Designing a nanobody against a bacterial acyl-CoA thioesterase

The target is a bacterial acyl-CoA thioesterase, or possibly one domain of it: MFRHQHRVSYAECTVGNHIYHSRYLDLLEAARGEFLRSLGTTVLELQERDCIFPVVEARLRYKAPARYDDLLTIEVWPTLVEKVRVNFGHRILNQNGKLILEAETFHVCTGIDEKPKRVPEELAAKIQPHLQSSLFS

The starting binder is a nanobody (VHH): QVQLVESGGGLVQAGGSLRLSCAASGSSISNYLVGWYRQAPGKQRDFLAVITIEDGTNYADSVKGRFTISRDNAKNTAYLQMNSLKVEDTAVYYCAARDTSSFGKTYWGQGTQVTVSS

A model of the two together, with the target as the first chain:
């Protein structure tokens, strides 16, 4: 299981001292980037190949608030890799092991032209061994 | 929210060179992936070149070694230098810019015609 740690900053929180609901999408994106880096590739390297992964759907379940200075553990795993599609599951825990959020993001591989294209074979091969079950089957 | 205007197209003899410009307004081009595409009559739009926000570049095999993508952030403009032009390079050339987020959007210019005569 790939894990990424994130310390909650003031910039992410509302006046009520909790992460604003949409900010989690930014945290998930950062964690997915670190997951790819752990496989020996980067978002920038994929972009050089005219290969990007727009999110076409995101599903989030908000289980508990996260607050300023919490140390979050963001778990990331692929749930699907197909010809033109890749999906990721995510789970966020706080420093006490409390479940904060479950999420799944659904992506299509495209060029800058936004036309679906084949996921690079070497990327698909790197992702395949890490496949785990979807949270929202 | 970036607007793109291509220029520099025209008629050129085979073997010649041409430099296309993609002038950006409304936002800094340095914040975008920038690509060049072309579309010949009756064909799909083809990828030619991309430059990343960190100036990494890549090219389609059909143009590698002949075309060079670059940008000048001070002029808010991207370029496509096209050398050793062939009749088969005749097409409308499009500049595209995309922000790097997963929820980003692609912005297109109106295109500029390049015609290569034998």
């Amino acid at each position: 299981m790939f894990r990424h740690q994130h310390r909650v900053s003031y910039a992410e929180c509302t006046v009520g001292n909790h992460i604003y609901h949409s900010r989690y999408l930014d945290l998930l994106e950062a964690a997915r980037g670190e997951f790819l880096r752990s496989l020996g590739t980067t978002v920038l390297e994929l972009q050089e190949r005219d290969c990007i992964f727009p999110v076409v759907e995101a599903r989030l379940r908000y289980k508990a608030p996260a607050r300023y200075d919490d140390l979050l553990t963001i778990e990331v795993w692929p749930t699907l890799v197909e010809k033109v599609r890749v999906n990721f599951g995510h789970r966020i825990l706080n420093q006490n092991g409390k479940l904060i959020l479950e999420a799944e993001t659904f992506h299509v591989c495209t060029g800058i032209d936004e036309k679906p294209k084949r996921v690079p074979e070497e990327l698909a091969a790197k992702i395949q061994p890490h496949l785990q079950s979807s949270l929202f089957s | 929210q970036v607007q793109l205007v291509e220029s520099g197209g025209g008629l050129v003899q085979a073997g010649g060179s041409l430099r296309l410009s993609c002038a950006a307004s409304g936002s800094s081009i340095s914040n975008y992936l920038v690509g060049w595409y072309r579309q010949a009559p009756g064909k799909q739009r083809d990828f030619l070149a991309v430059i990343t926000i960190e100036d990494g570049t890549n090219y389609a095999d059909s143009v590698k070694g002949r075309f060079t993508i670059s940008r000048d952030n001070a002029k808010n403009t991207a370029y496509l230098q096209m050398n050793s032009l062939k009749v088969e390079d005749t097409a409308v050339y499009y500049c595209a810019a995309r922000d790097t987020s997963s929820f980003g959007k692609t912005y297109w210019g109106q295109g500029t015609q390049v015609t290569v005569s034998s």

Residues are numbered sequentially along each chain, not by an antibody scheme. The site on the target combines helical residues (Leu25, Asp26, Glu29, Arg32, Leu44, Gln47 and Glu48) with loop residues (Asp50, Ile52, Pro54, Val55 and Gly111 through Glu114), so its hydrophobic patches lie among mostly acidic charges.

At the start, the binder's CDR2 loop rests on the target helix bearing Leu44, CDR1 touches target Gln47 and Ile112, and CDR3 stretches from target Glu114 to Leu25. The binder's framework meets target Asp50, Ile112 and Asp113.

All structures and binding outcomes here are computed estimates, and none has been measured. Each mutant is made from the best binder so far, called the baseline, and compared with it.

1. Would Glu54→Phe tighten or loosen the grip on the target? Loosen it, by prediction. In the baseline, Glu54 of CDR2 lies against target Leu44. An aromatic ring might seem a natural partner for leucine, but the mutant has no reliable modelled placement, so its contacts cannot explain the loss. The starting design remains the baseline.

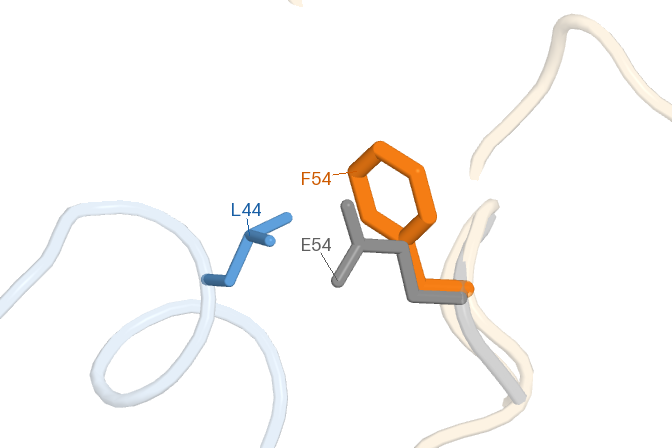
Glu54→Phe is shown beside target Leu44, with the old side chain gray, the new one orange and the target blue. Here and below, any dashes link polar atoms that lie close in one sampled model; a bond that most other predictions lack is treated as absent in the text.

2. Will Ser102→Asp/Lys105→Arg let the binder engage the target more strongly? Yes, stronger binding is predicted. In CDR3, Ser102 hydrogen-bonds to target Glu29 and Arg32. Aspartate forms a salt bridge with that arginine and keeps the backbone hydrogen bond to target Val55, though it brings a like charge close to Glu29. Position 105 only grazes target Glu114 either way, while binder Thr100 gains a hydrogen bond to target Gln47. The new attractions may outweigh the repulsion, but neither mutation can be credited alone. Both enter the baseline.

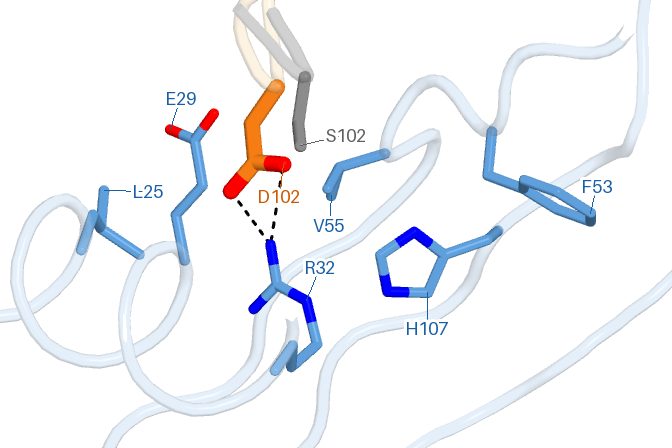
Ser102→Asp is shown among target residues including Glu29, Arg32 and Val55.

3. Following Arg98→Ile, how does the binder compare with the baseline? It is predicted to bind far worse. Arg98 of CDR3 lies along target Ile52 and Ile112 and ends in a salt bridge with target Glu114. Isoleucine offers hydrocarbon without that reach or charge, which may be why no convincing complex emerges. Arg98 stays.

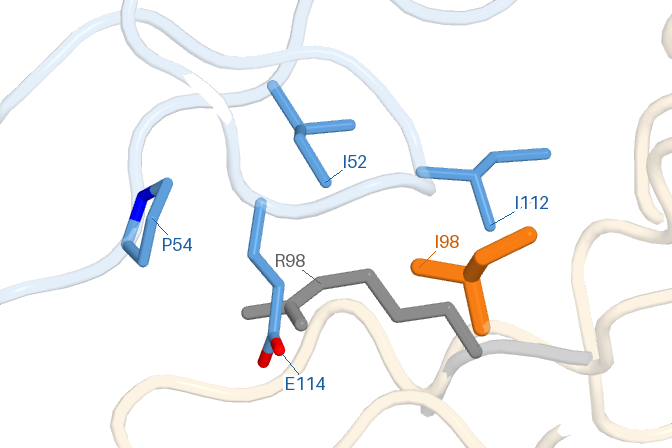
Arg98→Ile is laid onto the baseline's pose, near target Ile52, Pro54, Ile112 and Glu114.

4. After Leu33→Phe/Thr106→Asp, how well does this binder bind? Much less well than before, the prediction suggests. Leu33 of CDR1 nestles against target Gln47 and Ile112, while Thr106 of CDR3 hydrogen-bonds to the backbone of that isoleucine and touches target Glu114. The mutant cannot be placed with confidence. A ring could crowd the first spot, or an acid could be repelled at the second, and neither mutation is kept.

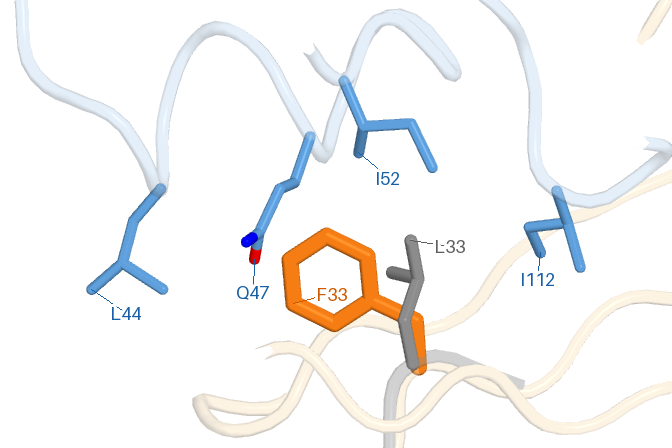
Leu33→Phe is laid onto the baseline's pose, near target Leu44, Gln47, Ile52 and Ile112.

5. Would Gly35→Val/Thr52→Arg make the grip tighter or looser? Far looser, as modelled. Gly35 of CDR1 just brushes target Ile112, and Thr52 of CDR2 sits against target Gln47 and Glu48. Arginine might be expected to pair with that glutamate, yet no dependable binding arrangement appears. Both mutations add bulk, so lack of room is a possible cause. The baseline stands.

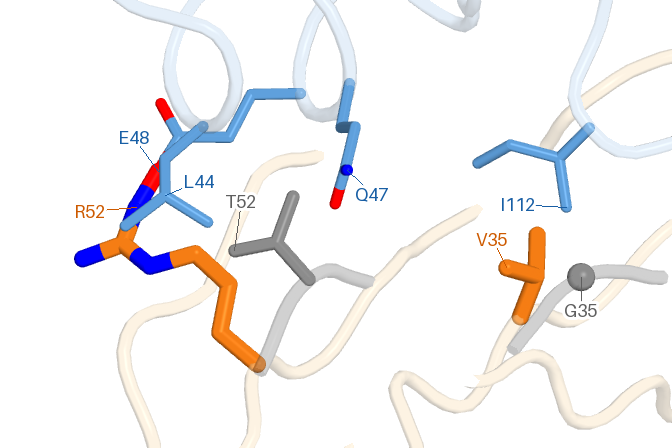
Gly35→Val/Thr52→Arg is shown with target Leu44, Gln47, Glu48 and Ile112.

6. Will Val50→Pro give stronger engagement with the target? Yes, the computed binding is stronger. This CDR2 position trades packing against target Ile112 for packing against target Glu48. Meanwhile, binder Thr100 loses its packing with target Gln47, as does binder Phe103 with target Leu25. The contacts do not explain the gain, although proline restricts the backbone and might favor a useful local shape. Pro50 joins the baseline.

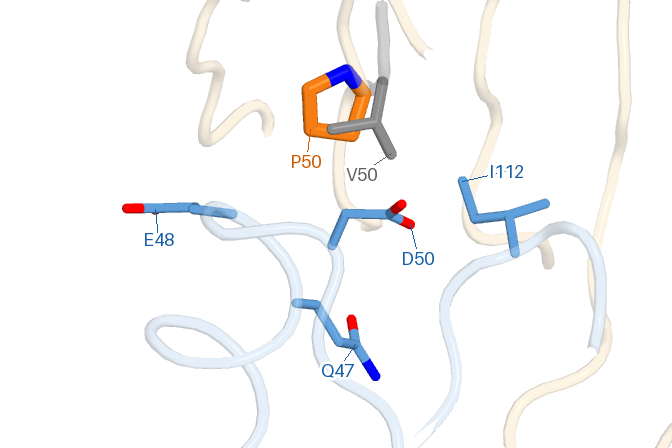
Val50→Pro is shown with target Gln47, Glu48, Asp50 and Ile112.

7. Following Leu33→Gln/Glu54→Phe/Ala96→Leu, how does binding compare with the baseline's? It is computed to be much worse. Glutamine puts a polar group where Leu33 meets target Gln47, Ile52 and Ile112, and leucine enlarges a CDR3 residue at the edge of target Ile112. Phe54, which replaces the contact with target Leu44, is already unfavorable alone in mutant 1. With no trustworthy complex to inspect, the blame cannot be divided, and all three are dropped.

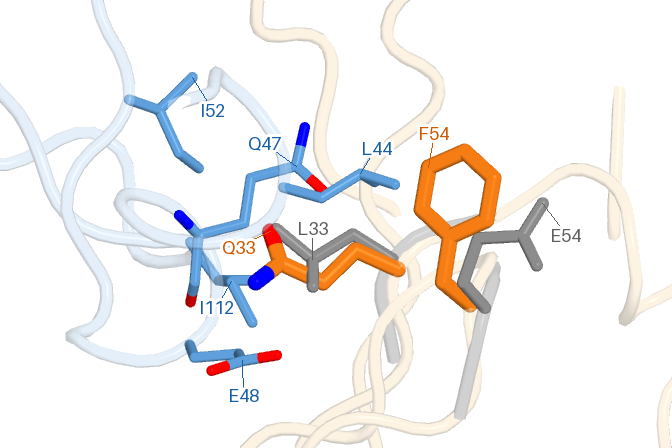
Leu33→Gln/Glu54→Phe is overlaid on the baseline's pose, near target Leu44, Gln47, Ile52 and Ile112.

8. After Thr57→Ile/Arg98→Phe/Gly104→Trp, how well does the nanobody bind? It is expected to bind far less well. Thr57 of CDR2 and Gly104 of CDR3 only skim target Glu48 and Glu114, respectively, whereas Arg98 makes the salt bridge to the latter. The mutant's position on the target is uncertain. Losing arginine may be enough, as in mutant 3, though replacing a flexible glycine with tryptophan could also distort the loop. Nothing is carried forward.

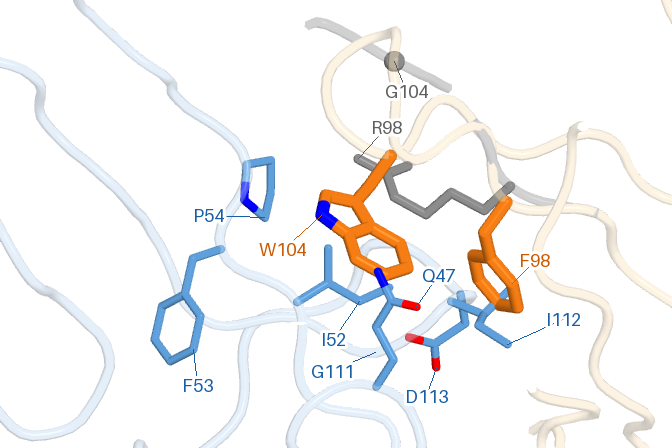
Arg98→Phe/Gly104→Trp is overlaid on the baseline's pose, with target residues including Ile52, Pro54 and Ile112.

9. Would Gly35→Ser/Asn58→Asp/Arg98→Lys tighten or loosen the binder's hold? Loosen it greatly, according to the prediction. Lysine keeps the charge that Arg98 offers target Glu114, but it is shorter and lacks arginine's flat hydrogen-bonding head. Asp58 adds an acid where CDR2 lightly meets target Glu48 and Arg49, and Ser35 adds a side chain near target Ile112. Any of these could matter, and there is no reliable pose to decide among them. The baseline is unchanged.

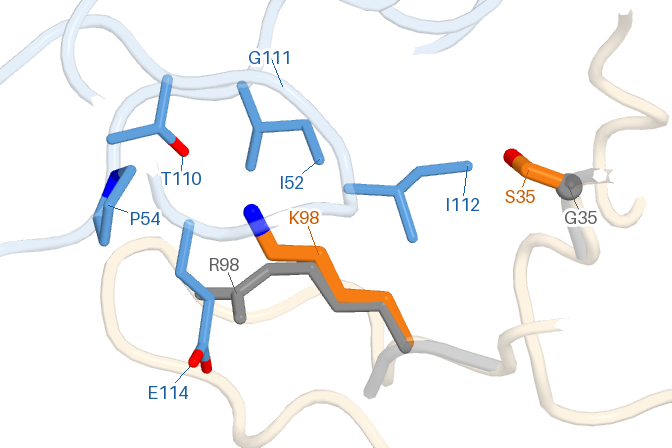
Gly35→Ser/Arg98→Lys is laid onto the baseline's pose, with target residues including Ile52, Ile112 and Glu114.

10. Will Tyr32→Lys/Thr52→Asn/Asn58→Gly let the binder engage more strongly? Yes, more strongly, as modelled. Where Thr52 leans on target Gln47 and Glu48, Asn52 leans on target Leu44 and Gln47 and hydrogen-bonds to the leucine's backbone. Position 32 in CDR1 has no consistent target contact before or after, and position 58 stays peripheral. The new hydrogen bond is a plausible contributor, though its effect is not isolated. All three mutations pass into the baseline.

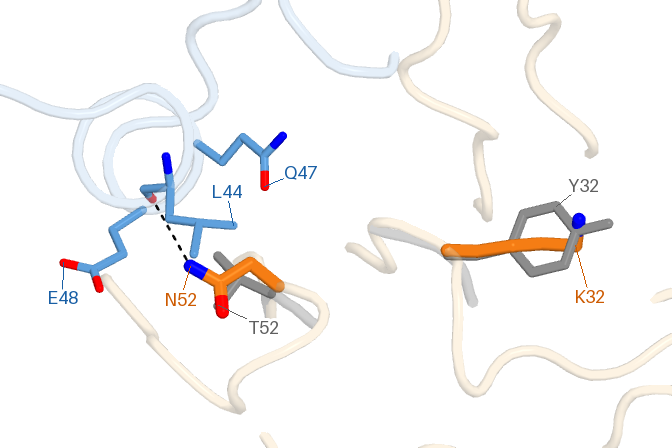
Tyr32→Lys/Thr52→Asn is shown with target Leu44, Gln47 and Glu48.

11. Following Pro50→Val/Gly58→Asn, how does the binder measure up to the baseline? Its predicted binding is far worse. Valine touches target Glu48 as proline does, and Asn58 settles against that glutamate and hydrogen-bonds to its backbone. Binder Asn52 also gains a hydrogen bond to it, while losing its packing with target Gln47. These contacts do not account for so large a drop, a reminder that extra hydrogen bonds need not improve a design. Pro50 and Gly58 remain.

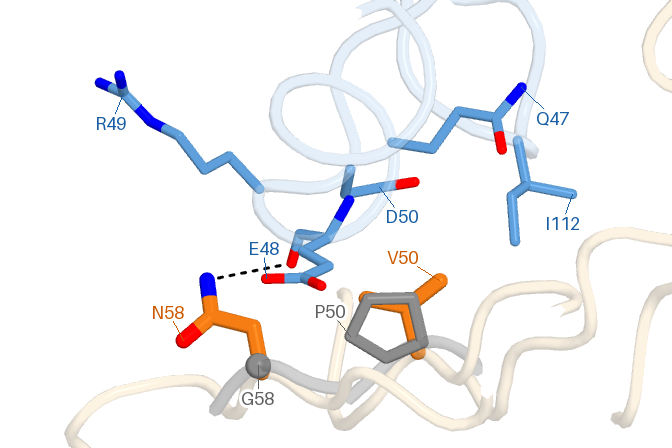
Pro50→Val/Gly58→Asn is shown with target Gln47, Glu48, Arg49, Asp50 and Ile112.

12. After Pro50→Leu/Ala96→Arg/Thr106→Tyr, how well does this binder bind? Far less well than before, by computation. In the baseline, Pro50 meets target Glu48, Ala96 scarcely reaches target Ile112, and Thr106 bonds to that isoleucine's backbone. Every replacement is larger, so crowding is a reasonable guess, but no credible complex is available to check it. The mutant is set aside.

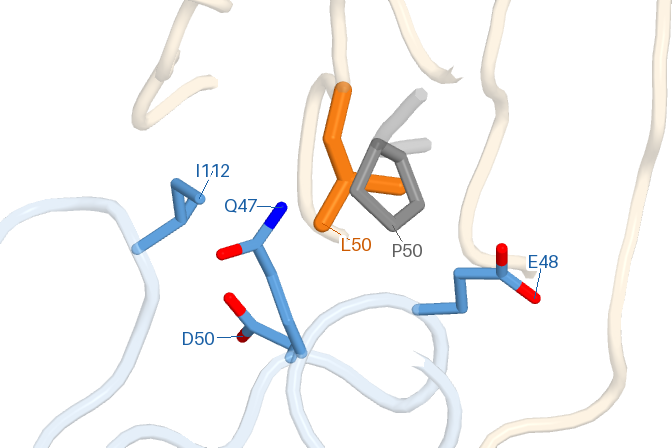
Pro50→Leu is shown with target Gln47, Glu48, Asp50 and Ile112.

13. Would Asp102→Asn tighten or loosen the grip? Likely neither, since predicted binding is about the same. The neutral amide gives up the salt bridge to target Arg32, but replaces the repulsion from target Glu29 with a hydrogen bond. Asn102 also touches target Pro54 and pairs backbone to backbone with target Val55. The gains and the loss may roughly cancel, and the baseline keeps Asp102.

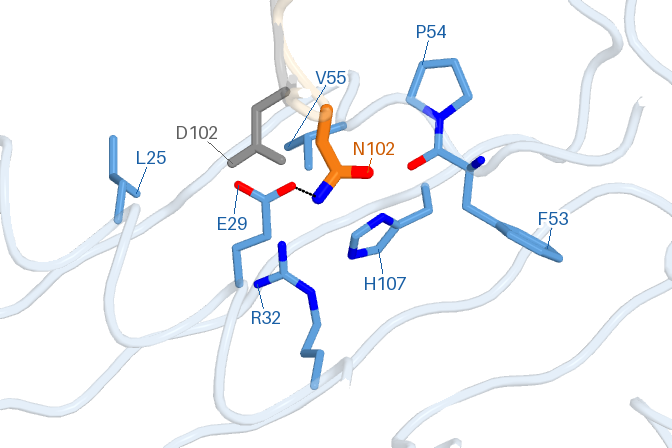
Asp102→Asn is shown among target residues including Glu29, Arg32, Pro54 and Val55.

14. Will Val34→Met/Ser101→Asn/Asp102→Gln strengthen engagement with the target? Yes, that is the prediction. Gln102, neutral and longer than aspartate, hydrogen-bonds to target Arg32 and to the backbone of target Leu25, against which it also packs. Its own backbone bonds to target Glu29 and Val55. Positions 34 in CDR1 and 101 in CDR3 still make only glancing contact with target Ile112 and Glu29, respectively. Glutamine's reach may help, but its companions could contribute too, and the three enter the baseline together.

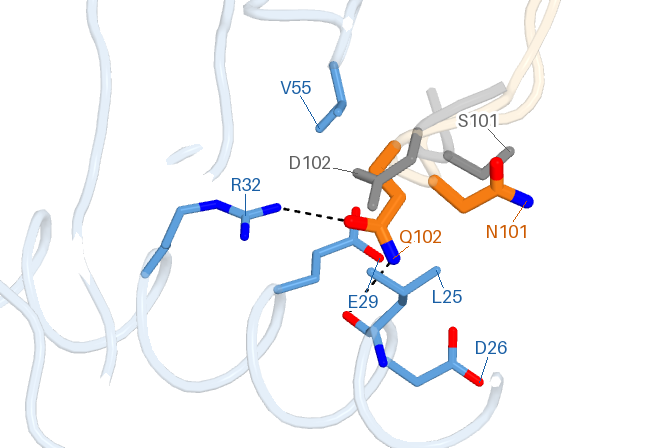
Ser101→Asn/Asp102→Gln is shown with target Leu25, Asp26, Glu29, Arg32 and Val55.

15. Following Asn52→Ile/Thr57→Met, how does the binder compare with the baseline? It is expected to bind much worse. Isoleucine's branched hydrocarbon side chain cannot hydrogen-bond where Asn52 engages the backbone of target Leu44, and methionine lengthens a residue on the fringe of target Glu48. Losing polarity at position 52 is a possible cause, but the mutant's placement is too uncertain to tell. Neither mutation is retained.

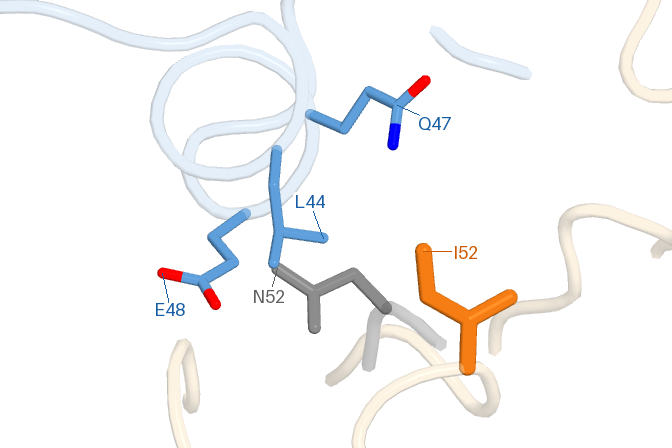
Asn52→Ile is shown with target Leu44, Gln47 and Glu48.

16. After Pro50→Val/Gln102→Ser/Arg105→Lys, how well does this binder bind? Probably about as well as before, going by the prediction. Ser102 keeps hydrogen bonds to target Glu29 and Val55 but lets go of target Leu25 and Arg32. Val50 still meets target Glu48, and Lys105 still grazes target Glu114. Elsewhere, binder Asn52 gains a hydrogen bond to target Glu48, and binder Ala96 and Arg98 gain packing against target Ile112, which may compensate. Because valine is tolerated here, the drop in mutant 11 seems to depend on the accompanying residues. The baseline does not change.

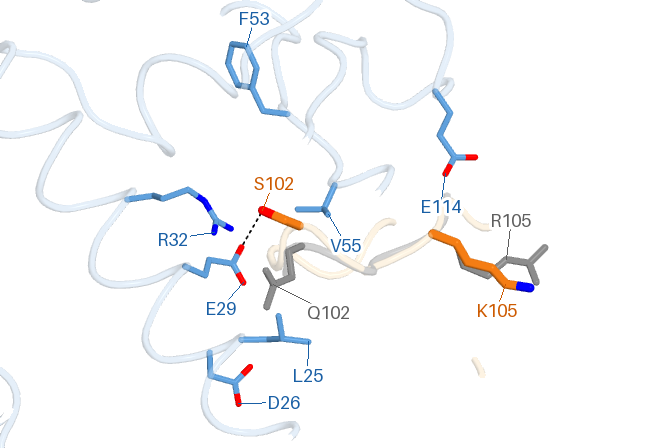
Gln102→Ser/Arg105→Lys is shown with target residues including Leu25, Glu29, Arg32, Val55 and Glu114.

The best design overall is mutant 14: QVQLVESGGGLVQAGGSLRLSCAASGSSISNKLMGWYRQAPGKQRDFLAPINIEDGTGYADSVKGRFTISRDNAKNTAYLQMNSLKVEDTAVYYCAARDTNQFGRTYWGQGTQVTVSS

It carries Tyr32→Lys/Val34→Met/Val50→Pro/Thr52→Asn/Asn58→Gly/Ser101→Asn/Ser102→Gln/Lys105→Arg. Its interface is modelled with confidence, and it is predicted to bind far better than the starting design.

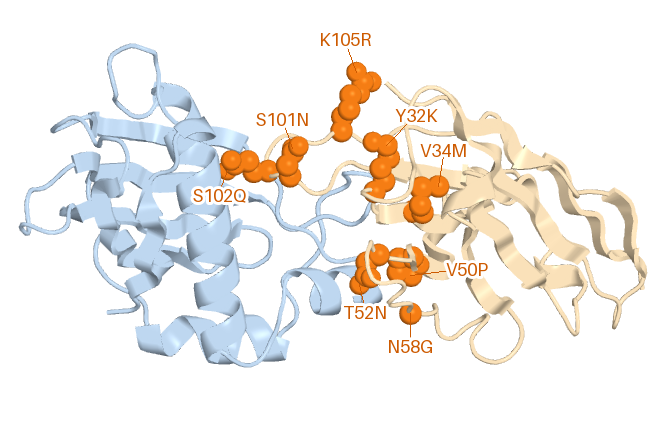
The whole final complex is shown with the target pale blue, the binder pale orange and the side chains that differ from the start as orange spheres.

What does this target want from a binder? Around target Ile52, Ile112 and Glu114, the predictions favor an aliphatic Leu33, a long, positive Arg98 and a small, hydrogen-bonding Thr106. Every mutant that replaces one of these fares far worse, although only Arg98 is tested alone. The binder's framework aromatics Tyr37, Phe47 and Trp108 cover target Asp50, Ile112 and Asp113, and binder Phe103 covers target Leu25 and Val55, but no mutant tests their importance.

Along the target helix from Leu44 to Glu48, the predictions favor a compact polar residue at binder position 52, with Asn52 accompanied by Pro50 and Gly58, and with Ile53 and Glu54 resting on target Leu44. Between target Glu29 and Arg32, binder position 102 accepts several polar side chains. Glutamine appears in the best design, though serine does comparably in another combination.

The predictions argue against removing Arg98, putting phenylalanine at position 54, or restoring Val50 and Asn58 together alongside Asn52. More tentatively, since these mutations come in groups, they also discourage arginine or isoleucine at position 52 and added bulk at positions 33, 35, 96 and 106, which surround target Ile112.